# A nanobody against an FCD domain-containing protein

The target is an FCD domain-containing protein from Sphingomonadales, and the binder is a nanobody. All structures and binding changes described here come from computation, not experiment. Residues are numbered sequentially along each chain, not by an antibody scheme.

Target sequence: MASLATELPRQIQRVQEEVIPLYESLRGMPNVMVEPTIAMMKHACNEAIKAAASGDVIAMMRWHEELKGIEA

Starting nanobody: QVQLVESGGGSAQPGGSLRLSCAVSGSNFSTLIMGWFRQAPGKQRELVARIYRVFGPKNYADSVKGRFTISRDNGWNTVYLQSNSLKPEDSAVYYCNVIVYDAAGREIQEYWGQGTQVTVSS

Modelled complex:
């Protein structure tokens, strides 16, 4: 496993720049409700940023695992 | 191009079960949302169940909650509908519906299956 200090920012950037915008583009489709999913992704990114800033390794590991599971 | 292959339809007795499957094939795509709709004669097509890839949330029509379960394979290329405790009012043509991201064309596309008949005897 690459360093958590390197991998967590990489996953945050991927979700923020690749996955969230893709889901935002679904808003134009009829009968598709993506807002709860977008909110959950943004929350995970925010919590990961906070964990990294505070050096909370346990929280960093938790949110790294959550972000890795977000695929598009 | 993305292709959908539906299977598992047929006849059942009241209280019985059927498992519907929908395989999504093609290249350079990822599934974002998969689901099942149904349409009985003289009625509008209605959502039965839907699953979202990110975090995996599931939505069900009130009429099927507790009786139907939507699921998928690990690769997100096949969606299933386990239909238990079937009733005559569940009789309909069931359609697979998928929303995909086509990486080659960089666009979102919606696909519908051809429909599979489910008949529950009265």
């Amino acid at each position: 496993m690459a360093s958590l200090a390197t991998e967590l920012p990489r996953q945050i950037q991927r979700v923020q720049e690749e996955v969230i915008p893709l889901y935002e583009s679904l808003r134009g489709m009829p009968n598709v409700m993506v807002e709860p999913t977008i909110a959950m992704m943004k929350h995970a990114c925010n919590e990961a940023i906070k964990a990294a800033a505070s050096g909370d390794v346990i929280a960093m590991m938790r949110w790294h695992e959550e972000l890795k599971g977000i695929e598009a | 191009q993305v292709q959908l292959v539906e299977s598992g339809g047929g006849s059942a007795q009241p209280g019985g079960s059927l498992r519907l499957s929908c395989a999504v094939s093609g290249s350079n795509f990822s599934t974002l949302i998969m689901g099942w709709f149904r349409q009985a004669p003289g009625k509008q097509r209605e959502l039965v169940a839907r699953i979202y890839r990110v975090f995996g949330p599931k939505n069900y029509a009130d009429s099927v909650k507790g009786r139907f379960t939507i699921s998928r394979d690990n690769g997100w290329n096949t969606v299933y509908l386990q239909s238990n405790s079937l009733k005559p009012e569940d009789s309909a043509v069931y359609y697979c519906n998928v929303i995909v991201y086509d990486a080659a064309g960089r666009e979102i596309q919606e696909y519908w299956g051809q429909g599979t008949q489910v008949t529950v005897s009265s």

The starting design sits on a largely nonpolar surface of helices and loops. Its CDR2 residues Val54 and Phe55 lie against the target's Thr37, Met41 and Ile70, while CDR1 and CDR3 meet target Leu22 and its neighbors. Binder Arg50 and Tyr52 hydrogen-bond to the backbone of a target loop, and binder Arg53 pairs with target Glu71. Every edit is made in the nanobody, and each mutant is built on, and compared with, the best design so far.

## Pro57→Ile and Glu110→Gln

Pro57 in CDR2 grazes target Thr37, and Glu110 in CDR3 rests on target Met29. Predicted binding is about the same, and neither edit is kept. Ile57 reaches target Thr37 and Met40, but binder Ile33 and Ile99 lose contacts, perhaps offsetting the gain.

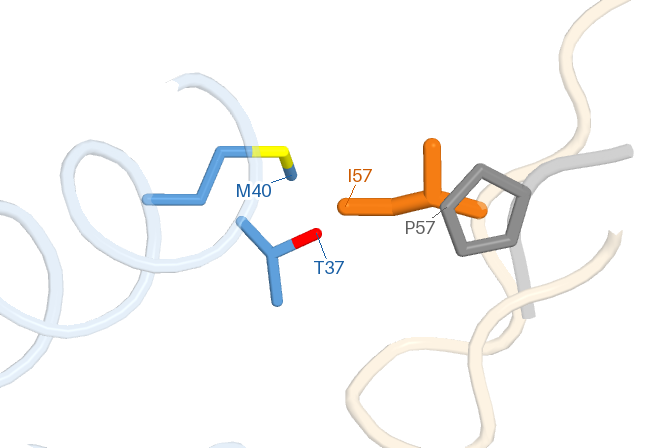
Pro57→Ile beside target Thr37 and Met40, with the old side chain gray, the new one orange and target residues blue. These views use one predicted model apiece and draw its polar contacts as dashes; a bond that most other predictions lack is treated as absent in the text.

## Arg50→His and Gln109→Tyr

Arg50 hydrogen-bonds to the backbone of target Asn31, while Gln109 has no steady partner. Predicted binding is stronger, and both edits carry forward. His50 keeps the bond and also lies against Asn31, so a compact ring may suit this loop. Tyr109 makes no steady contact, though an indirect contribution is possible.

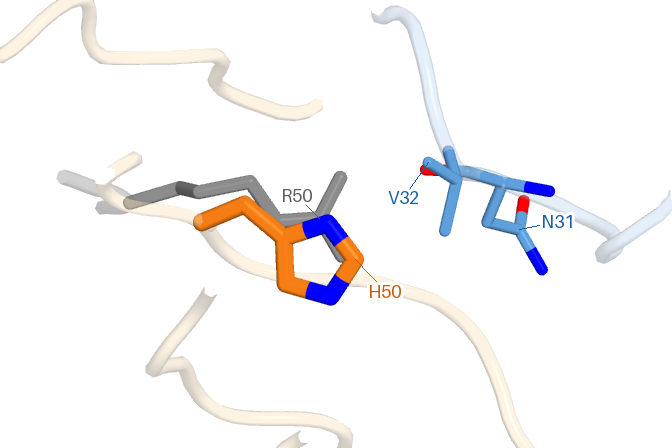
Arg50→His with target Asn31 and Val32.

## Ser30→Gly and Arg53→Leu

Ser30 in CDR1 hydrogen-bonds to the backbone of target Ala72, and Arg53 forms a salt bridge with target Glu71. The pair is expected to reduce affinity sharply and is dropped. No reliable pose emerges. Removing two polar links together, while glycine loosens the loop, may be responsible.

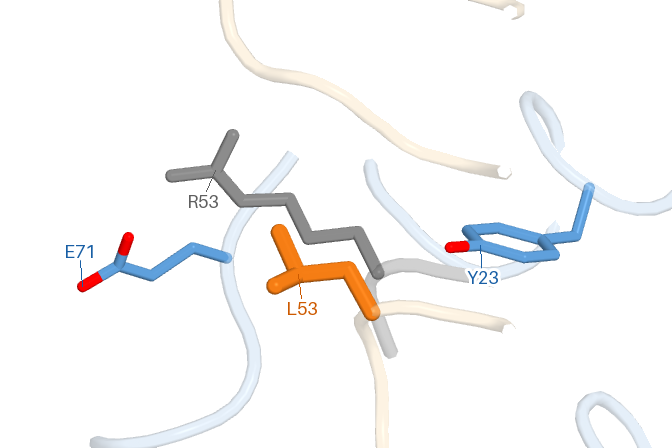
Arg53→Leu with target Tyr23 and Glu71.

## Pro57→Ile and Ala103→Arg

Pro57 brushes target Thr37, and Ala103 in CDR3 has no stable contact. Predicted affinity is higher, making this the best design so far. Ile57 settles against Thr37, Arg103 just reaches target Ala72, and binder Leu32 gains a backbone hydrogen bond to target Tyr23. Ile57 brought no net gain earlier, which hints at Arg103, but the accompanying edits differ.

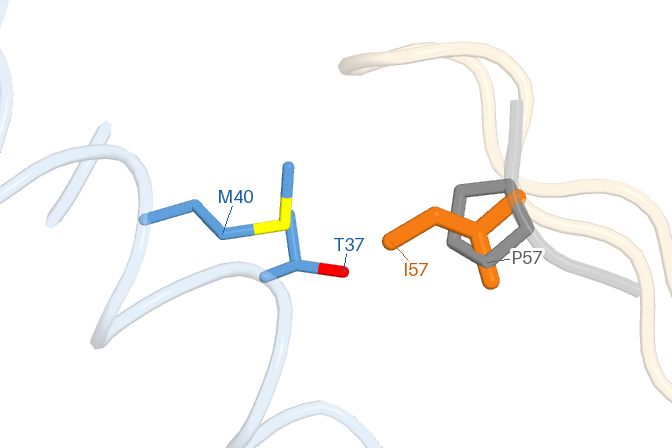
Pro57→Ile with target Thr37 and Met40.

## Ile33→Val and His50→Arg

Ile33 in CDR1 touches target Leu26 and Val32, and His50 bonds to the backbone of target Asn31. Predicted binding is weaker, so both edits are discarded. Val33 only skims Leu26. Arg50 keeps the bond, but binder Leu47 loses its contact with Asn31, again suggesting that histidine fits better here.

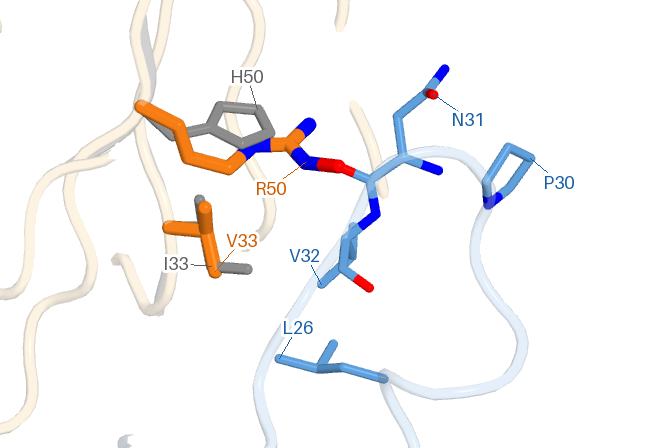
His50→Arg and Ile33→Val with target Leu26, Asn31 and Val32.

## His50→Arg and Phe55→Gly

His50 bonds to target Asn31, while Phe55 covers target Thr37, Met40, Met41 and Ile70. The mutant has much lower predicted affinity and is set aside. Arg50 retains the bond, but Gly55 scarcely meets Met40. Uncovering this hydrophobic patch probably adds to any cost of the arginine.

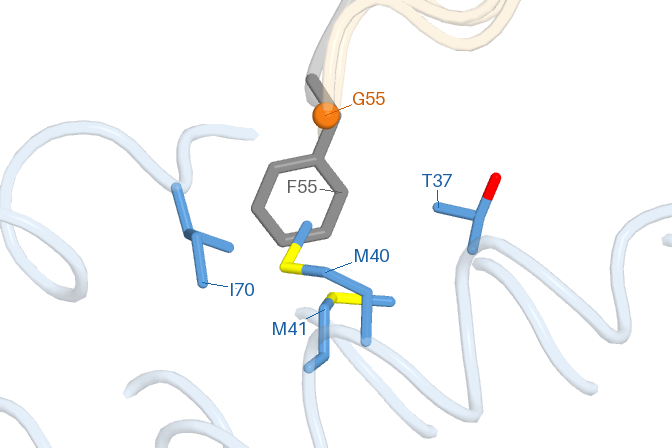
Phe55→Gly with target Thr37, Met40, Met41 and Ile70.

## Ser30→Ala and Thr31→Ile

Ser30 now only brushes target Ala72, and Thr31 has no regular partner. These edits are expected to enhance affinity, and both are kept. Ala30 sits against Ala72, while Ile31 makes no steady contact. Binder Leu32 gains packing on target Tyr23 and Leu26, so CDR1 may be better seated.

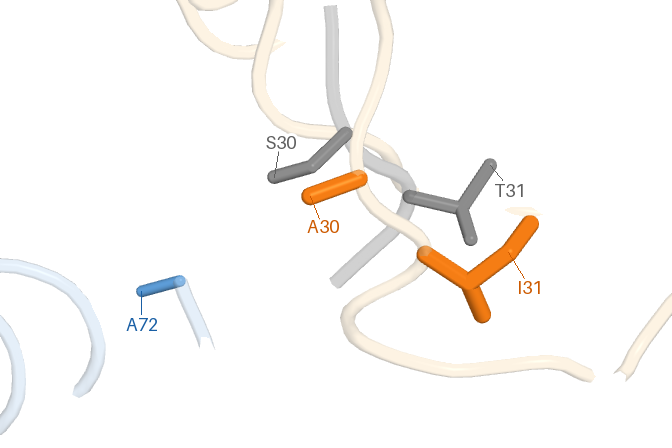
Ser30→Ala and Thr31→Ile near target Ala72.

## Leu32→Asp and Asn59→Asp

Leu32 nestles among target Leu22, Tyr23 and Leu26, and Asn59 grazes target Met33. Predicted binding is far weaker, and the mutant is abandoned. Asp59 contacts Met33, but Asp32 keeps only faint contact with target Leu22 and Ala72. A carboxylate, costly to strip of water, probably suits this greasy site poorly.

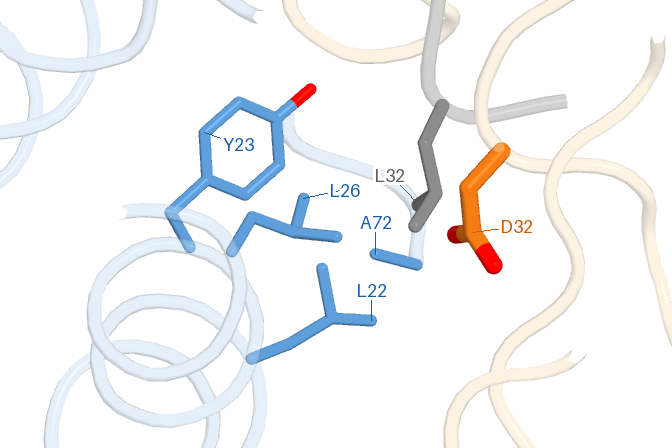
Leu32→Asp with target Leu22, Tyr23, Leu26 and Ala72.

## Ile33→Met, Tyr52→Phe, Asn59→Leu and Arg103→Lys

Ile33 touches target Leu26 and Val32, and Asn59 brushes target Met33. Tyr52 and Arg103 hydrogen-bond to the backbones of target Met33 and Ala72, respectively. Predicted affinity is lower, and none of the edits stays. Phe52 packs more widely, yet both bonds disappear, and binder His50 shifts from target Asn31 to Met33. Extra nonpolar contact apparently does not compensate, though no single cause is isolated.

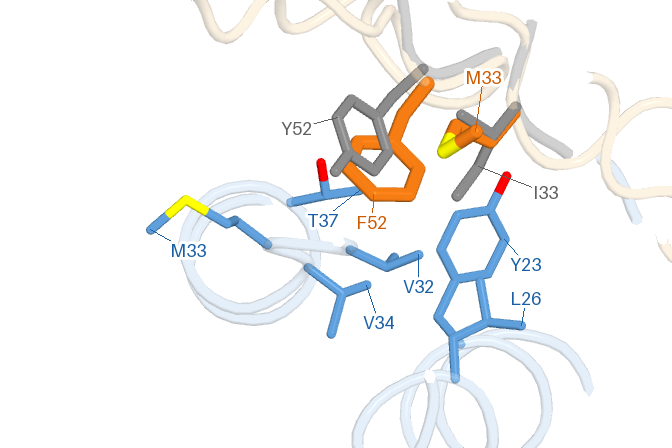
Tyr52→Phe and Ile33→Met with target Tyr23, Leu26, Val32, Met33, Val34 and Thr37.

## Leu32→Met, Tyr52→Glu, Phe55→Leu and Ile108→Val

Leu32 and Ile108 share target Leu22 and Leu26, Tyr52 bonds to target Met33, and Phe55 covers the patch around target Met41. The combination is expected to reduce affinity greatly and is not kept. Glu52 moves to target Thr37, Leu55 loses Met41, and Val108 loses Leu22. Binder Met32 and His50 also lack the earlier hydrogen bonds, so the cost may be cumulative.

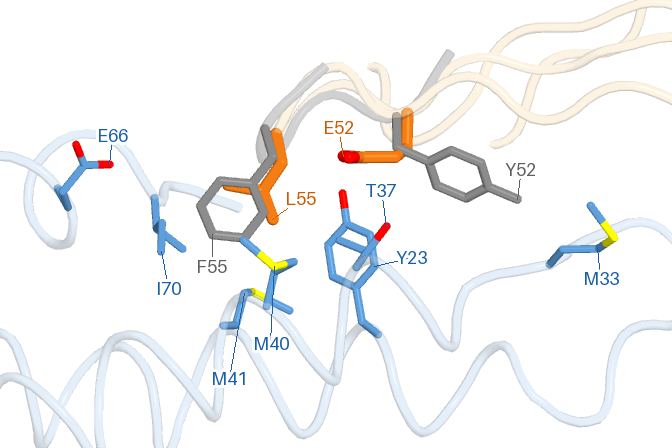
Phe55→Leu and Tyr52→Glu with target Met33, Thr37, Met40, Met41 and Ile70.

## Tyr101→Phe and Ile108→Leu

Both CDR3 residues touch target Leu22, and Ile108 also meets target Leu26. Predicted binding is much weaker, and the edits are dropped. Phe101 stays on Leu22, while Leu108 trades it for target Ser25. So small a shift does not explain the size of the loss.

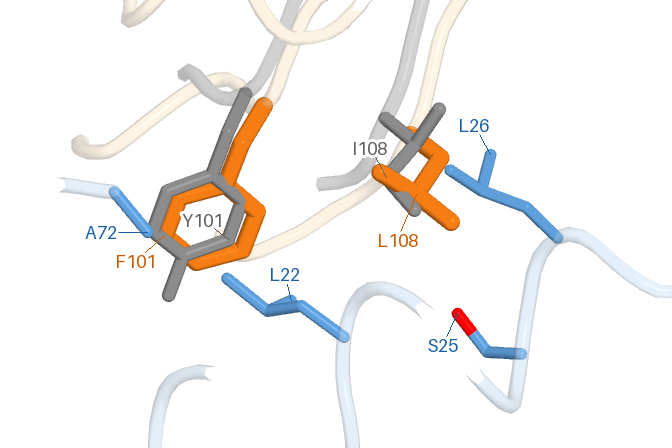
Ile108→Leu and Tyr101→Phe with target Leu22, Ser25 and Leu26.

## Tyr52→Asp and Arg53→Lys

Tyr52 bonds to target Met33 and leans on target Val34, while Arg53 pairs with target Glu71. Predicted affinity is essentially unchanged, and the best design so far stands. Asp52 turns to target Thr37, and Lys53 only brushes target Tyr23. The contacts do not explain this tolerance, but neither original polar link appears indispensable.

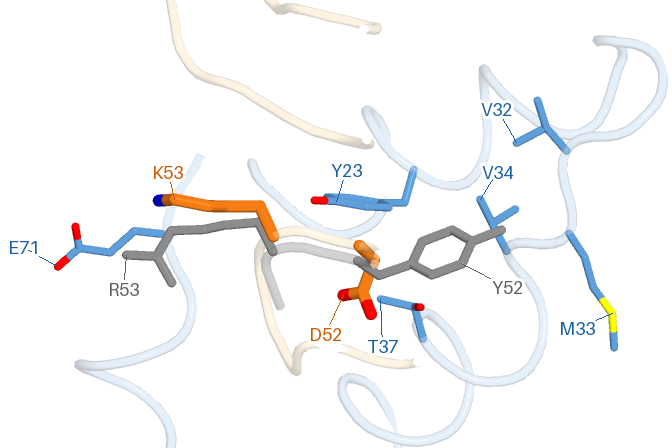
Tyr52→Asp and Arg53→Lys with target Tyr23, Met33, Val34, Thr37 and Glu71.

## Phe55→Lys, Ile57→Tyr, Ile99→Val and Ile108→Val

Phe55 and Ile57 flank target Met40, Ile99 touches target Met29, and Ile108 meets target Leu22 and Leu26. Predicted affinity is far lower, so all four edits are discarded. The complex cannot be placed with confidence. A charge on the hydrophobic Met40 patch is a plausible cause, though the other edits may contribute.

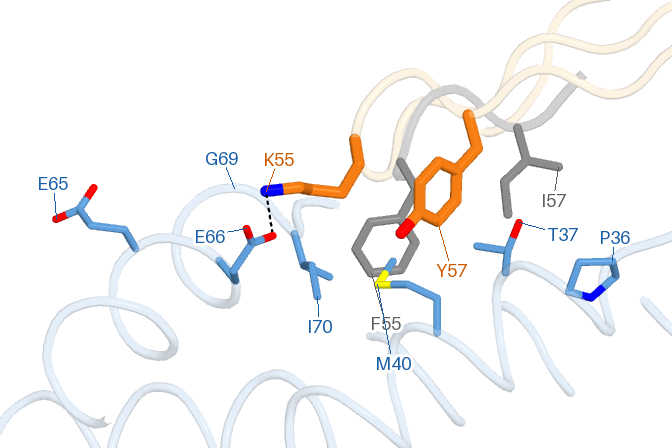
Phe55→Lys and Ile57→Tyr with target Pro36, Thr37, Met40, Glu66 and Ile70.

## Leu32→Asn and His50→Tyr

Leu32 lies among target Leu22, Tyr23 and Leu26, and His50 bonds to target Asn31. The mutant shows much weaker predicted binding and goes no further. Asn32 leaves the cluster for target Ala72, and Tyr50 touches the loop without the hydrogen bond. Even an uncharged polar group seems ill suited to position 32.

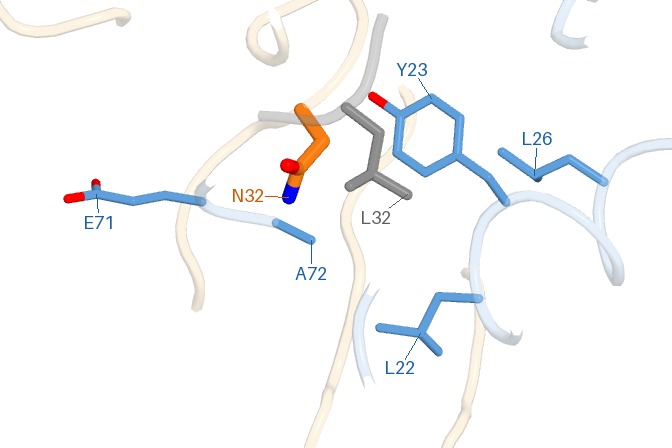
Leu32→Asn with target Leu22, Tyr23, Leu26 and Ala72.

## Arg103→Asn and Glu110→Met

Arg103 bonds to the backbone of target Ala72, and Glu110 skims target Met29. A large reduction in affinity is expected, and neither edit stays. Asn103 has no steady contact, probably being too short to reach. Met110 gains nothing, and binder Ile99 loses its hold on target Met29.

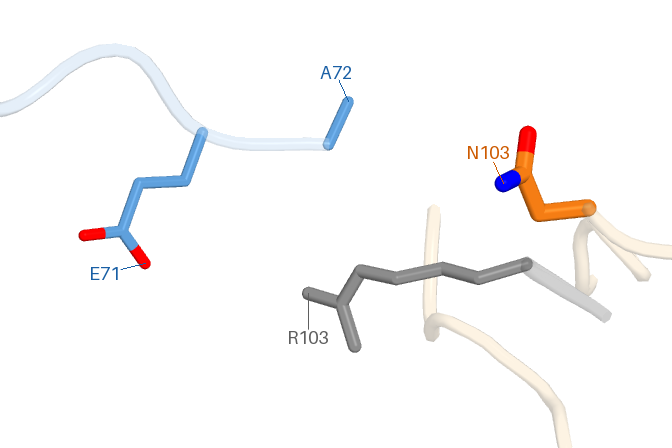
Arg103→Asn with target Glu71 and Ala72.

## Ile33→Val, Met34→Leu, Val100→Ile and Gly105→Thr

Of these, only Ile33 steadily touches the target, at Leu26 and Val32. Predicted binding is stronger, and all four edits carry forward. Val33 merely grazes Leu26, the other three still lack steady contacts, and binder Asn59 gains packing on target Met33. The contacts explain little, so the benefit may lie in how the loops are supported.

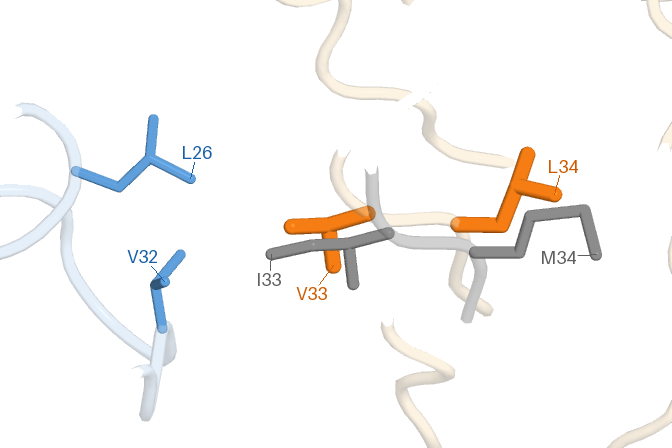
Ile33→Val and Met34→Leu near target Leu26 and Val32.

## Phe55→Ile and Arg103→Lys

Phe55 rests on target Met40, Met41 and Ile70, and Arg103 bonds to target Ala72. Predicted binding holds about level, and the edits are not adopted. Ile55 covers the same patch plus target Thr37, suggesting that nonpolar bulk matters more than aromaticity. Lys103 only brushes Ala72, and binder Arg53 loses its salt bridge, with no evident net cost.

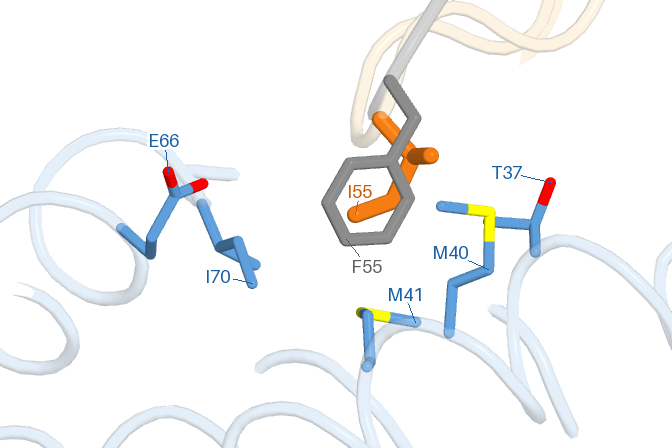
Phe55→Ile with target Thr37, Met40, Met41 and Ile70.

## Leu32→Asn and Tyr52→Arg

Leu32 contacts target Tyr23 and Leu26, while Tyr52 lies along target Met33 and Val34. Predicted affinity is much lower, and the pair is dropped. No dependable pose is found. The result fits the earlier losses with polar residues at position 32, although Arg52 may share responsibility.

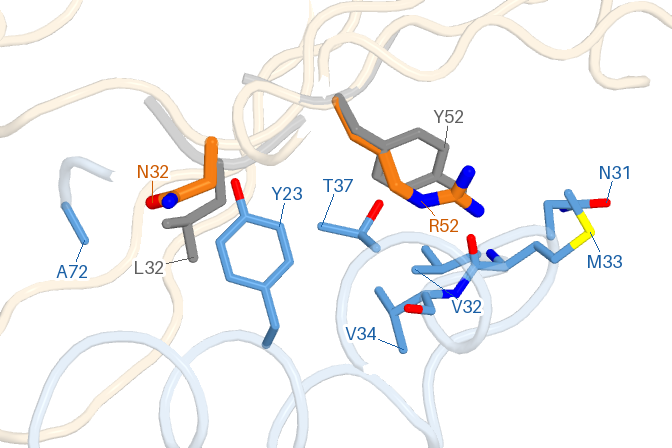
Tyr52→Arg and Leu32→Asn, laid onto the earlier design's pose, with target Tyr23, Val32, Met33 and Val34.

## Leu32→Phe and Arg53→Tyr

Leu32 packs against target Tyr23 and bonds to it through the backbone, while Arg53 pairs with target Glu71. Predicted binding is far weaker, and neither edit is kept. Phe32 stays in the cluster, but the backbone bonds from binder positions 32 and 54 to Tyr23 vanish. Tyr53 hardly reaches Glu71. The larger rings may disturb how the loops sit.

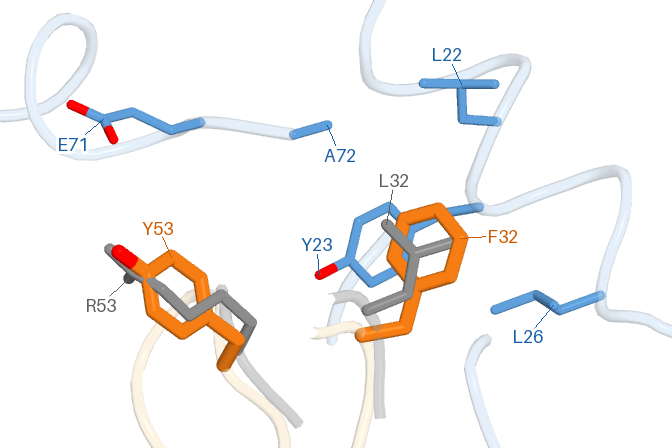
Leu32→Phe and Arg53→Tyr with target Leu22, Tyr23, Leu26 and Glu71.

## What this target wants

The best design overall combines Ser30→Ala, Thr31→Ile, Ile33→Val, Met34→Leu, Arg50→His, Pro57→Ile, Val100→Ile, Ala103→Arg, Gly105→Thr and Gln109→Tyr. Its interface is modelled with confidence, and its predicted binding is far stronger than the starting design's.

Final nanobody: QVQLVESGGGSAQPGGSLRLSCAVSGSNFAILVLGWFRQAPGKQRELVAHIYRVFGIKNYADSVKGRFTISRDNGWNTVYLQSNSLKPEDSAVYYCNVIIYDRATREIYEYWGQGTQVTVSS

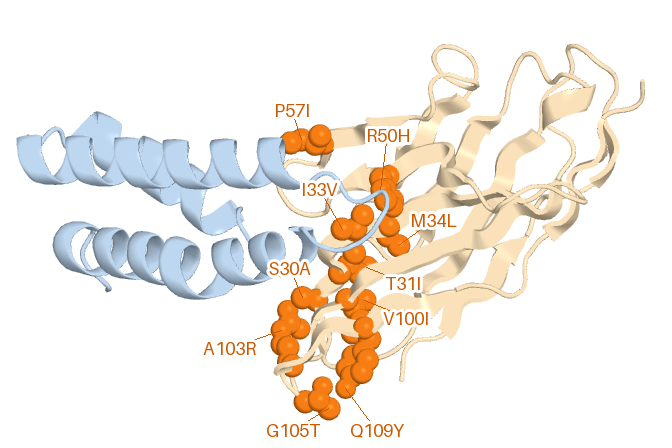
The final complex, with the target pale blue, the binder pale orange and side chains that differ from the start as orange spheres.

The predictions favor a binder that covers two hydrophobic patches. At target Tyr23 and Leu26, they favor leucine at binder position 32, supported by Tyr101 and Ile108 around target Leu22 and Leu26. At target Met40, Met41 and Ile70, they favor a bulky nonpolar residue at position 55, either phenylalanine or isoleucine, flanked by Val54 and Ile57.

Around these patches, the favored designs place histidine at 50 against target Asn31, and both alanine at 30 and a long-reaching arginine at 103 near target Ala72. Binder Tyr52 and Arg53 add polar links, but appear replaceable in at least one combination.

The predictions argue against polar residues at 32, glycine or lysine at 55, a short side chain at 103, and assuming that conservative swaps at 101 and 108 are harmless. Because every mutant carries several edits, these preferences remain inferences from combinations.